# Fitting a helical minibinder to a Clostridium HNH endonuclease

How do you grip a small hydrophobic patch surrounded by charge? That is the problem posed by this site on an HNH endonuclease from Clostridium. A helix and a neighboring loop offer a valine, a methionine and a tryptophan, while all around them lie acidic and basic side chains that are costly to take out of water.

Here is the target: MARMISCQYCFGFHKKGSDCPKKQKTDYKFKKENLDEVNKMENKFYSSSAWQKTRASMMRDCGYKCYVCSSVHNNTDIRHYTEAREVHHVEPIRDSWDKRLDVDNLVCLCTEHHHMIHQNEIRNKFELEKFINNLKRQ

And here is our starting binder, 64 residues long: MTPVERIRSEFRAFMRELRGLLDEAERLAKGDGRAEDEVRAAKPAYILFDMKFTFLLDRLKAAQ

Predicted starting complex, target first:
């Protein structure tokens, strides 16, 4: 005969080891609350004066030139869309929160290469340089 | 090295190691939908702790 134990989620009784439906609902709420708070902290960071100053400084220092375009073409092939429009975190801030303001973790990108980097899920400097090298071979 | 600088250094080393364990767990979970869901749920908690403790360290540094 299976032993019944009290359940901390529904306050009823279950067979030992059985699942409680309310446990799944509680787990979903806990997960969603954490993700919502992460989103809030990210939004606060991107609207912060520290970020906006860093972004402006990066754009000025790169001369509004896309890092990928410049690396692939050695600045000799002027295409219509080399202007940097984004300052991108090479390691996403969710992966490396401590590097969120580090200029060594930032690159200036045109819209096209920014989109490609996201689509290819490039998440660090090694992967970025591999991506650039592959473009050069084309 | 100040006590806050020491705590920050040790915290960064701990978080780097913990991230490595989380990444390893993610690799082990590949192909198991339930395990993949559990790893996905753990990532926001890891990220949030990093953000909040880093904020605490920044506040402690400003108080020195």
């Amino acid at each position: 005969m299976a032993r019944m134990i009290s359940c901390q989620y529904c306050f009823g009784f279950h067979k030992k080891g059985s699942d409680c439906p309310k446990k799944q609902k509680t787990d979903y709420k806990f997960k969603k609350e954490n993700l919502d708070e992460v989103n809030k902290m990210e939004n606060k960071f991107y609207s912060s004066s520290a970020w906006q100053k860093t972004r402006a400084s990066m754009m000025r220092d790169c001369g509004y030139k896309c890092y990928v375009c410049s690396s692939v073409h050695n600045n000799t092939d002027i295409r219509h869309y080399t202007e940097a429009r984004e300052v991108h975190h090479v390691e996403p801030i969710r992966d490396s929160w401590d590097k969120r303001l580090d200029v060594d973790n930032l690159v200036c990108l045109c819209t096209e290469h920014h989109h490609m980097i996201h689509q290819n899920e490039i998440r660090n400097k090694f992967e970025l340089e591999k991506f650039i090298n592959n473009l050069k071979r084309q | 090295m100040t006590p806050v600088e020491r705590i920050r250094s040790e915290f960064r080393a701990f978080m780097r190691e913990l991230r490595g364990l989380l990444d390893e767990a993610e690799r082990l979970a590949k192909g198991d939908g339930r395990a993949e869901d559990e790893v996905r749920a753990a990532k926001p908690a890891y990220i949030l702790f990093d953000m909040k403790f880093t904020f605490l360290l920044d506040r402690l540094k400003a108080a020195q």

The binder's second helix lays P44, I47, L48 and M51 along the target helix, with M51 and T54 reaching the target's W97. Its K52 and D58 pair with the target's E37 and R100. From the first helix, R12 and R19 form salt bridges to the target's D98 and D95.

Every structure and every change in binding here is a prediction; none is a measurement. We make each variant from the best design so far, the working design, and compare it with that design.

## 1. R19K/A45G/M51G

R19K/A45G/M51G, compared with the starting design, is predicted to reduce affinity for the target. The variant cannot be placed reliably, so we reason from what it gives up. The binder's M51 lay against the target's V38, M41 and W97, and R19 held both the side chain and the backbone of the target's D95. Glycine removes that methionine packing, and two glycines may also loosen the helix. We cannot apportion the loss among the three substitutions, and we stay with the start.

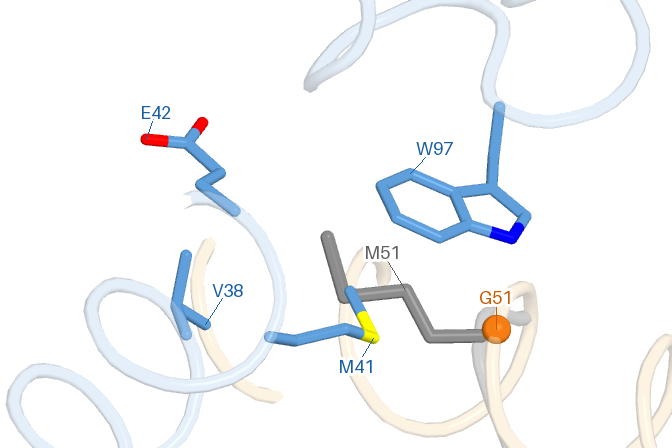
M51G, with the old side chain in gray, the new residue in orange, and the target's V38, M41, E42 and W97 in blue. The close-ups each come from a single predicted structure, whose polar contacts are dashed; the text goes by what most predictions agree on, which may be fewer bonds.

## 2. I47A

With I47A, the binder is predicted to hold the target far more tightly. Alanine in the second helix touches the same target residues as isoleucine did, V38 and R94, but the whole pose shifts. The binder's Y46 now rests on the target's D95 and hydrogen-bonds to its backbone, while D50 finds the backbone of the target's W97. In exchange, R19 loses its backbone hydrogen bond and P44 leaves the target's L35.

This substitution stands alone, so it earns the credit. Plausibly, the smaller side chain lets the helix settle where its neighbors can reach the loop. This becomes our working design.

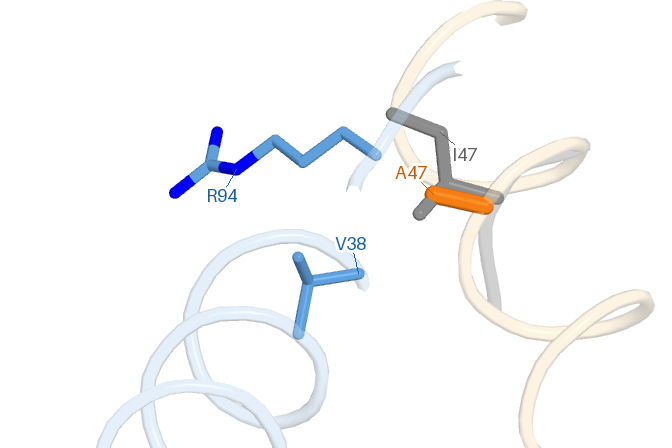
I47A beside the target's V38 and R94.

## 3. R16N/A47D/M51V

Now we evaluate R16N/A47D/M51V, and the result is a far looser binder in the model. No dependable pose emerges. Aspartate puts a charge where the binder's A47 met the target's V38, and burying a carboxylate is probably expensive even with the target's R94 nearby. Meanwhile, valine shortens the reach of position 51, and asparagine removes the charge that paired R16 with the target's D98. Any of these could contribute, and we keep none.

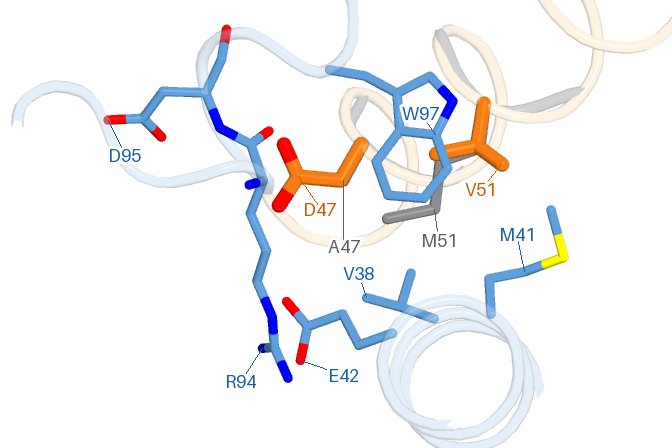
M51V and A47D, with the variant laid onto the earlier design's pose, among the target's V38, M41, R94 and W97.

## 4. K43R/P44N

For K43R/P44N, the computed verdict is improved binding. The binder's K43 had no lasting partner; arginine reaches the target's D95 for a salt bridge, although it also approaches the positive R123. Next door, proline's contact with the target's N34 gives way to an asparagine that grazes L35, V38 and R94. The binder's R19 rearranges too, trading its salt bridge to D95 for one to the target's E91, plus hydrogen bonds to S96 and the D95 backbone.

The richer polar network may explain the gain, as may replacing a proline in a helix. We carry both substitutions forward.

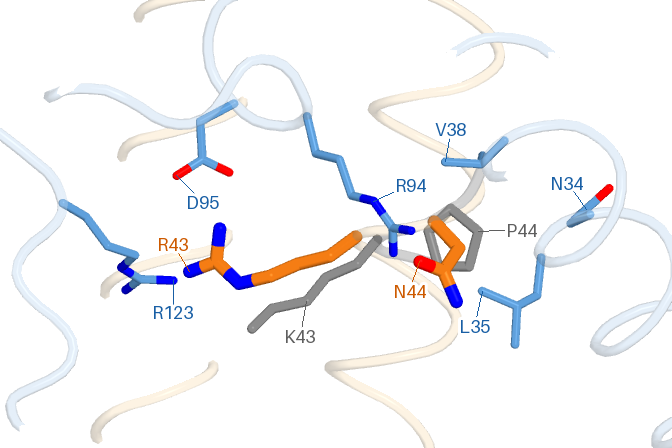
P44N and K43R with the target's N34, L35, V38, R94, D95 and R123.

## 5. R19K/E38A/T54N

R19K/E38A/T54N is expected to lower affinity relative to the working design. Lysine at 19 pairs with the target's D95 but lacks arginine's links to E91, S96 and the backbone, and the binder's R43 loses its own bridge to D95. Alanine at 38 gives up a salt bridge to the target's K31, while asparagine at 54 still meets W97. Thinner polar contacts are a reasonable explanation, and we set the variant aside.

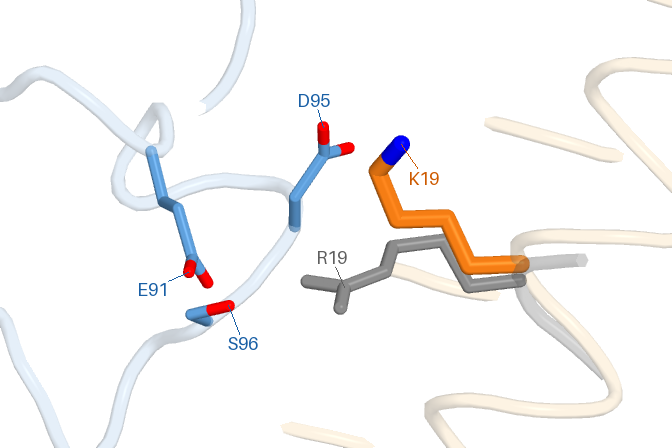
R19K near the target's E91, D95 and S96.

## 6. R19K/A45S

As for R19K/A45S, the modelled binder holds the target more loosely. Serine at 45 gains a hydrogen bond to the target's N34, but lysine at 19 merely leans on the target's D95. Arginine's broad guanidinium group can serve several partners at once, which lysine does less readily. That fits both lysine variants of this working design, although the serine may have a cost of its own. The working design stands.

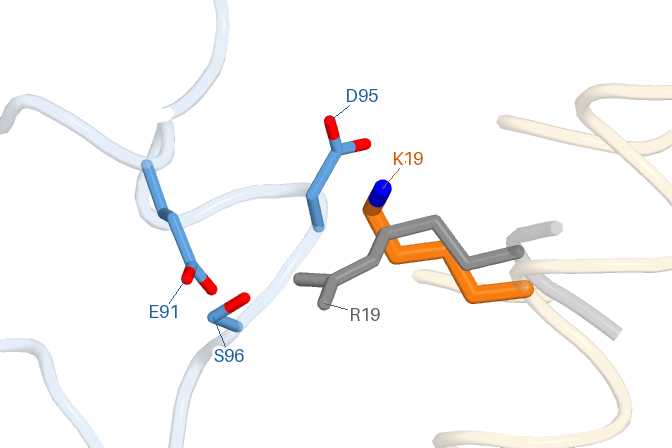
R19K in this variant, shown with the target's E91, D95 and S96.

## 7. R12K/A45E/M51R

Next comes R12K/A45E/M51R, predicted to be a much weaker binder. We have no trustworthy structure of this complex. Arginine brings a charge to the place where the binder's M51 met the target's M41 and W97, a likely mismatch. Lysine alters the binder's partner for the target's D98, and glutamate adds bulk and charge beside the target's N34. These effects cannot be separated, and all three substitutions are dropped.

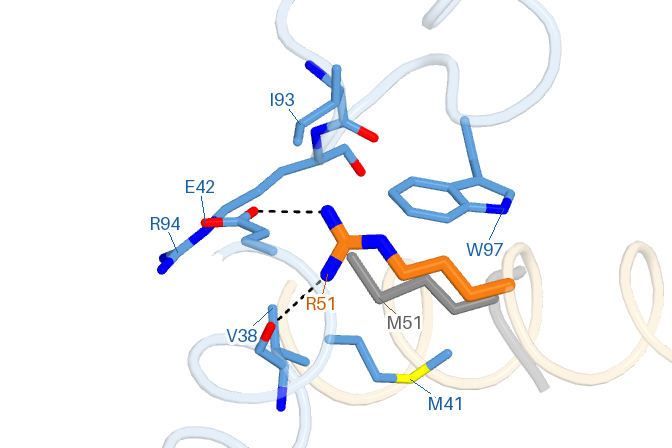
M51R among the target's V38, M41, E42, I93, R94 and W97.

## 8. R19L/L21E/N44V

The prediction for R19L/L21E/N44V is that binding improves. Where asparagine only brushed the target, valine at 44 sits against its N34 and L35, and the binder's M51 regains contact with the target's V38. Position 21 stays clear of the interface before and after. Leucine at 19 rests on the target's D95 and surrenders all of arginine's polar links.

So that network is dispensable, at least in this company. Better nonpolar packing may more than repay its loss, though no substitution is isolated here. All three enter the working design.

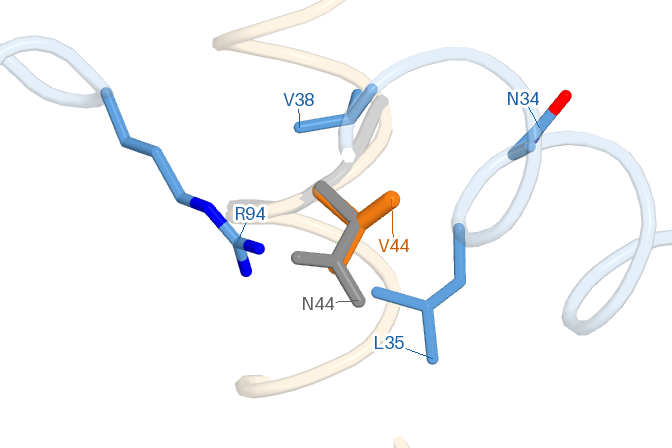
N44V alongside the target's N34, L35, V38 and R94.

## 9. L19F/E38A

L19F/E38A, set against this new working design, is predicted to cut affinity sharply. Phenylalanine still touches the target's D95, but the binder's Y46 no longer lies against that residue, and D50 loses its hydrogen bond to the target's W97 backbone. Alanine at 38 forfeits the bridge to the target's K31 and only skims Y28, which the binder's A41 now contacts. Perhaps the bulky ring disturbs the fit along the loop, though E38A may share the responsibility. We keep neither.

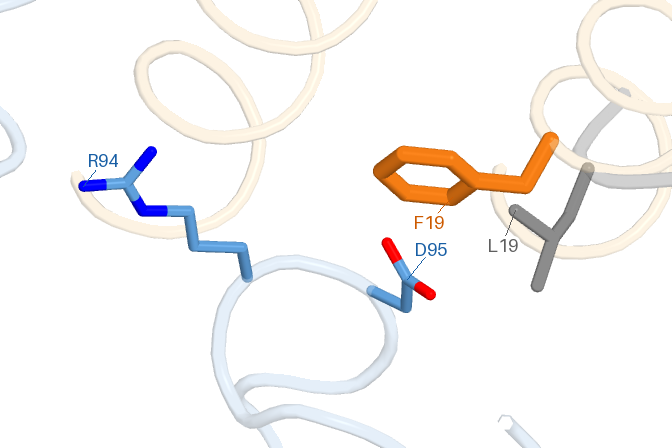
L19F next to the target's R94 and D95.

## 10. A41R/M51F

With A41R/M51F, we get a far looser grip in the model. Arginine at 41 brings positive charge up to the target's K31, and the binder's E38 loses its bridge to that lysine. Phenylalanine at 51 keeps methionine's target partners and adds E42, so a longer contact list is no guarantee. Repulsion is the visible suspect, and a rigid ring may also fit less well than a flexible methionine. The working design is unchanged.

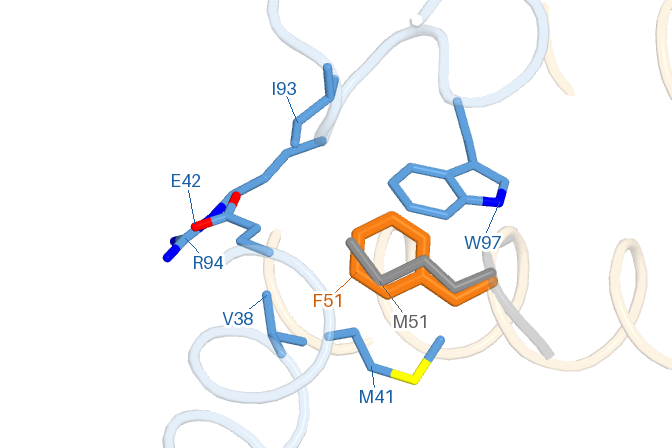
M51F surrounded by the target's V38, M41, E42, I93, R94 and W97.

## 11. R43K/K52R

Here we evaluate R43K/K52R, and it is computed to bind about as tightly as the working design. Both substitutions conserve charge. Position 52 keeps its salt bridge to the target's E37. At 43, the working design no longer shows a bridge to the target's D95, and either side chain simply sits near the target's R123. With nothing gained, we retain R43 and K52.

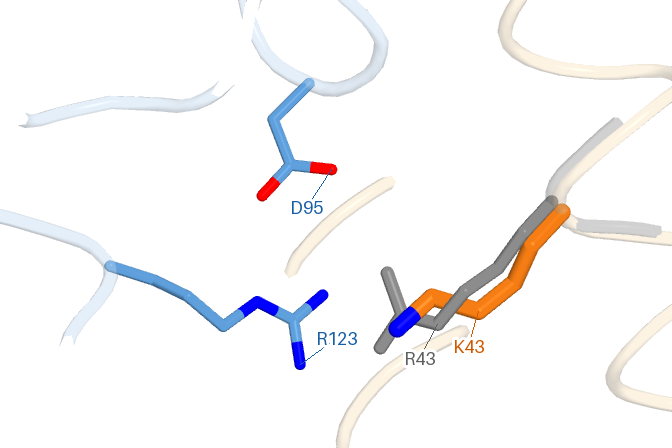
R43K with the target's D95 and R123.

## 12. A45H

For A45H, the verdict is worse predicted binding. Alanine only grazed the target's N34, whereas histidine hydrogen-bonds to it, so the contacts do not explain the loss. The bond may fail to repay the cost of fitting a larger polar group there and stripping its water. The earlier serine made a bond to N34 in a losing variant too. We keep alanine.

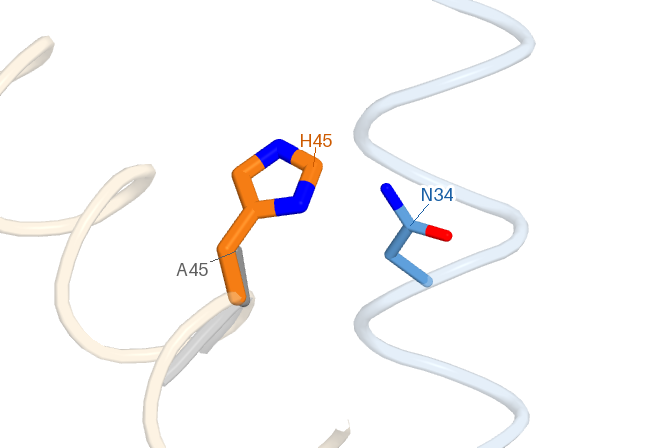
A45H beside the target's N34.

## 13. R12M/K52A

R12M/K52A is predicted to reduce affinity greatly, and the variant finds no convincing placement. The substitutions remove salt bridges on different helices: the binder's R12 to the target's D98, and its K52 to the target's E37. These pairs may help hold the binder in register, but we cannot tell which matters more. Both charged residues stay.

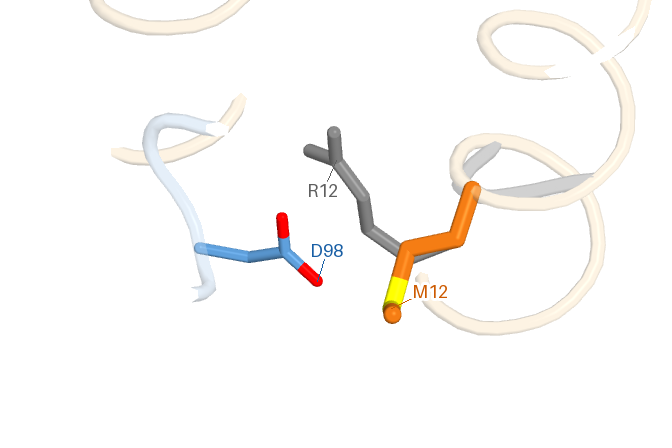
R12M near the target's D98, with the variant laid onto the earlier design's pose.

## 14. I7V/R16S/L56F

Carrying I7V/R16S/L56F, the binder is expected to hold the target much as the working design does. Positions 7 and 56 make no persistent contact with the target in either form. Serine at 16 removes a positive charge near the target's K99, and the binder's V44 picks up the target's V38. Those sound helpful, yet they yield no clear net benefit, and we do not adopt the variant.

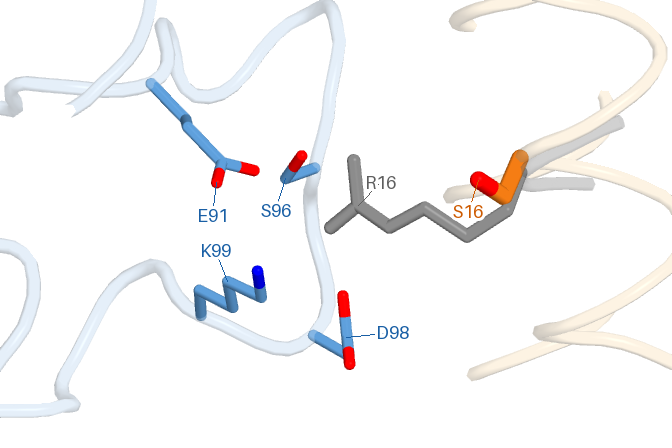
R16S with the target's E91, S96, D98 and K99.

## 15. I7V/R16S/L28R

We turn to I7V/R16S/L28R, modelled as roughly the equal of the working design in affinity. None of the new side chains engages the target steadily. The binder's K52 adds packing against the target's E37, while E38 loses its bridge to the target's K31. That bridge apparently can go at little net cost, which cautions us against blaming it alone for earlier losses. Again the working design stays.

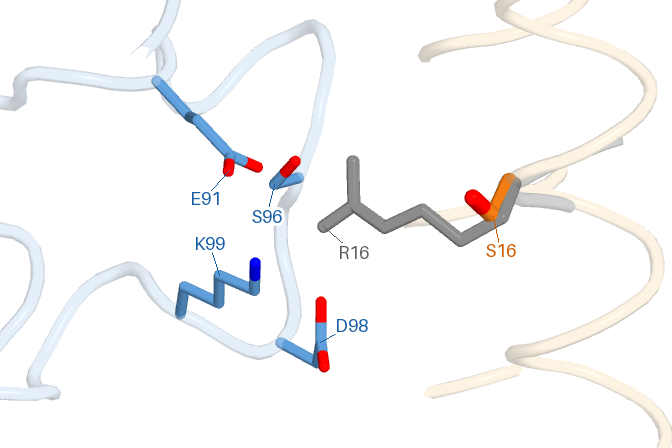
R16S in this variant, near the target's E91, S96, D98 and K99.

## 16. R16H/M51V

On R16H/M51V, the computed verdict is weaker binding. Histidine at 16 drops the close approach to the target's K99. Valine at 51 still meets the target's M41 and W97 but falls short of V38, although the binder's V44 gains that contact. Since variants with serine at 16 were tolerated, the shortened side chain at 51 is the likelier cause. We keep neither substitution.

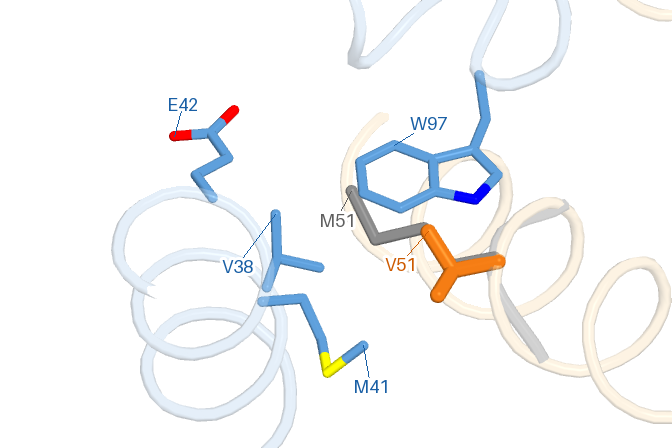
M51V against the target's V38, M41, E42 and W97.

## What this target wants

The best design overall is variant 8, which carries R19L/L21E/K43R/P44V/I47A relative to the start. It is predicted to bind far better than the starting design, with a confidently modelled interface.

Here is its sequence: MTPVERIRSEFRAFMRELLGELDEAERLAKGDGRAEDEVRAARVAYALFDMKFTFLLDRLKAAQ

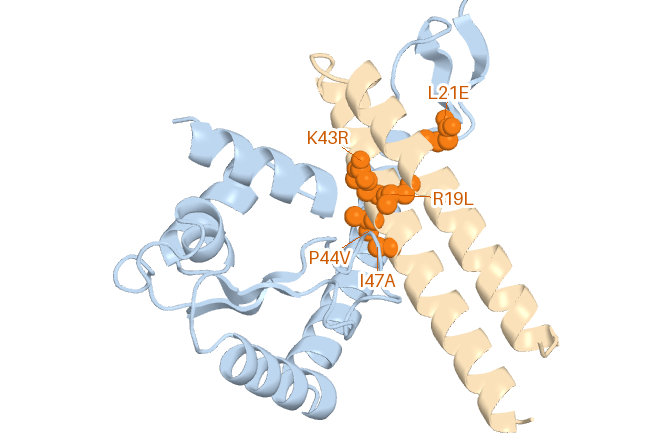
The whole final complex, with the target in pale blue, the binder in pale orange, and side chains that differ from the start as orange spheres.

The predictions favor a closely sized nonpolar face on the binder's second helix. The clearest evidence is for a small alanine at 47, against the target's V38 and R94, in a pose that lets the binder's Y46 and D50 reach the loop at D95 and W97. Around it, V44 and L48 cover the target helix, T54 meets W97, and a long, flexible M51 spans the target's V38, M41 and W97. Every variant replacing that methionine fares worse, though each carries other substitutions.

At the rim, the predictions favor keeping positive side chains opposite the target's acids: arginine at 12 for D98, and lysine or arginine at 52 for E37. Leucine serves at binder position 19, while 7, 16, 28, 43 and 56 appear to allow some variation.

They argue against histidine at 45 and, less directly, against charge at 47 or 51, lysine or phenylalanine at 19, and a positive residue facing the target's K31. On this surface, how the whole helix seats itself seems to matter more than any one added contact.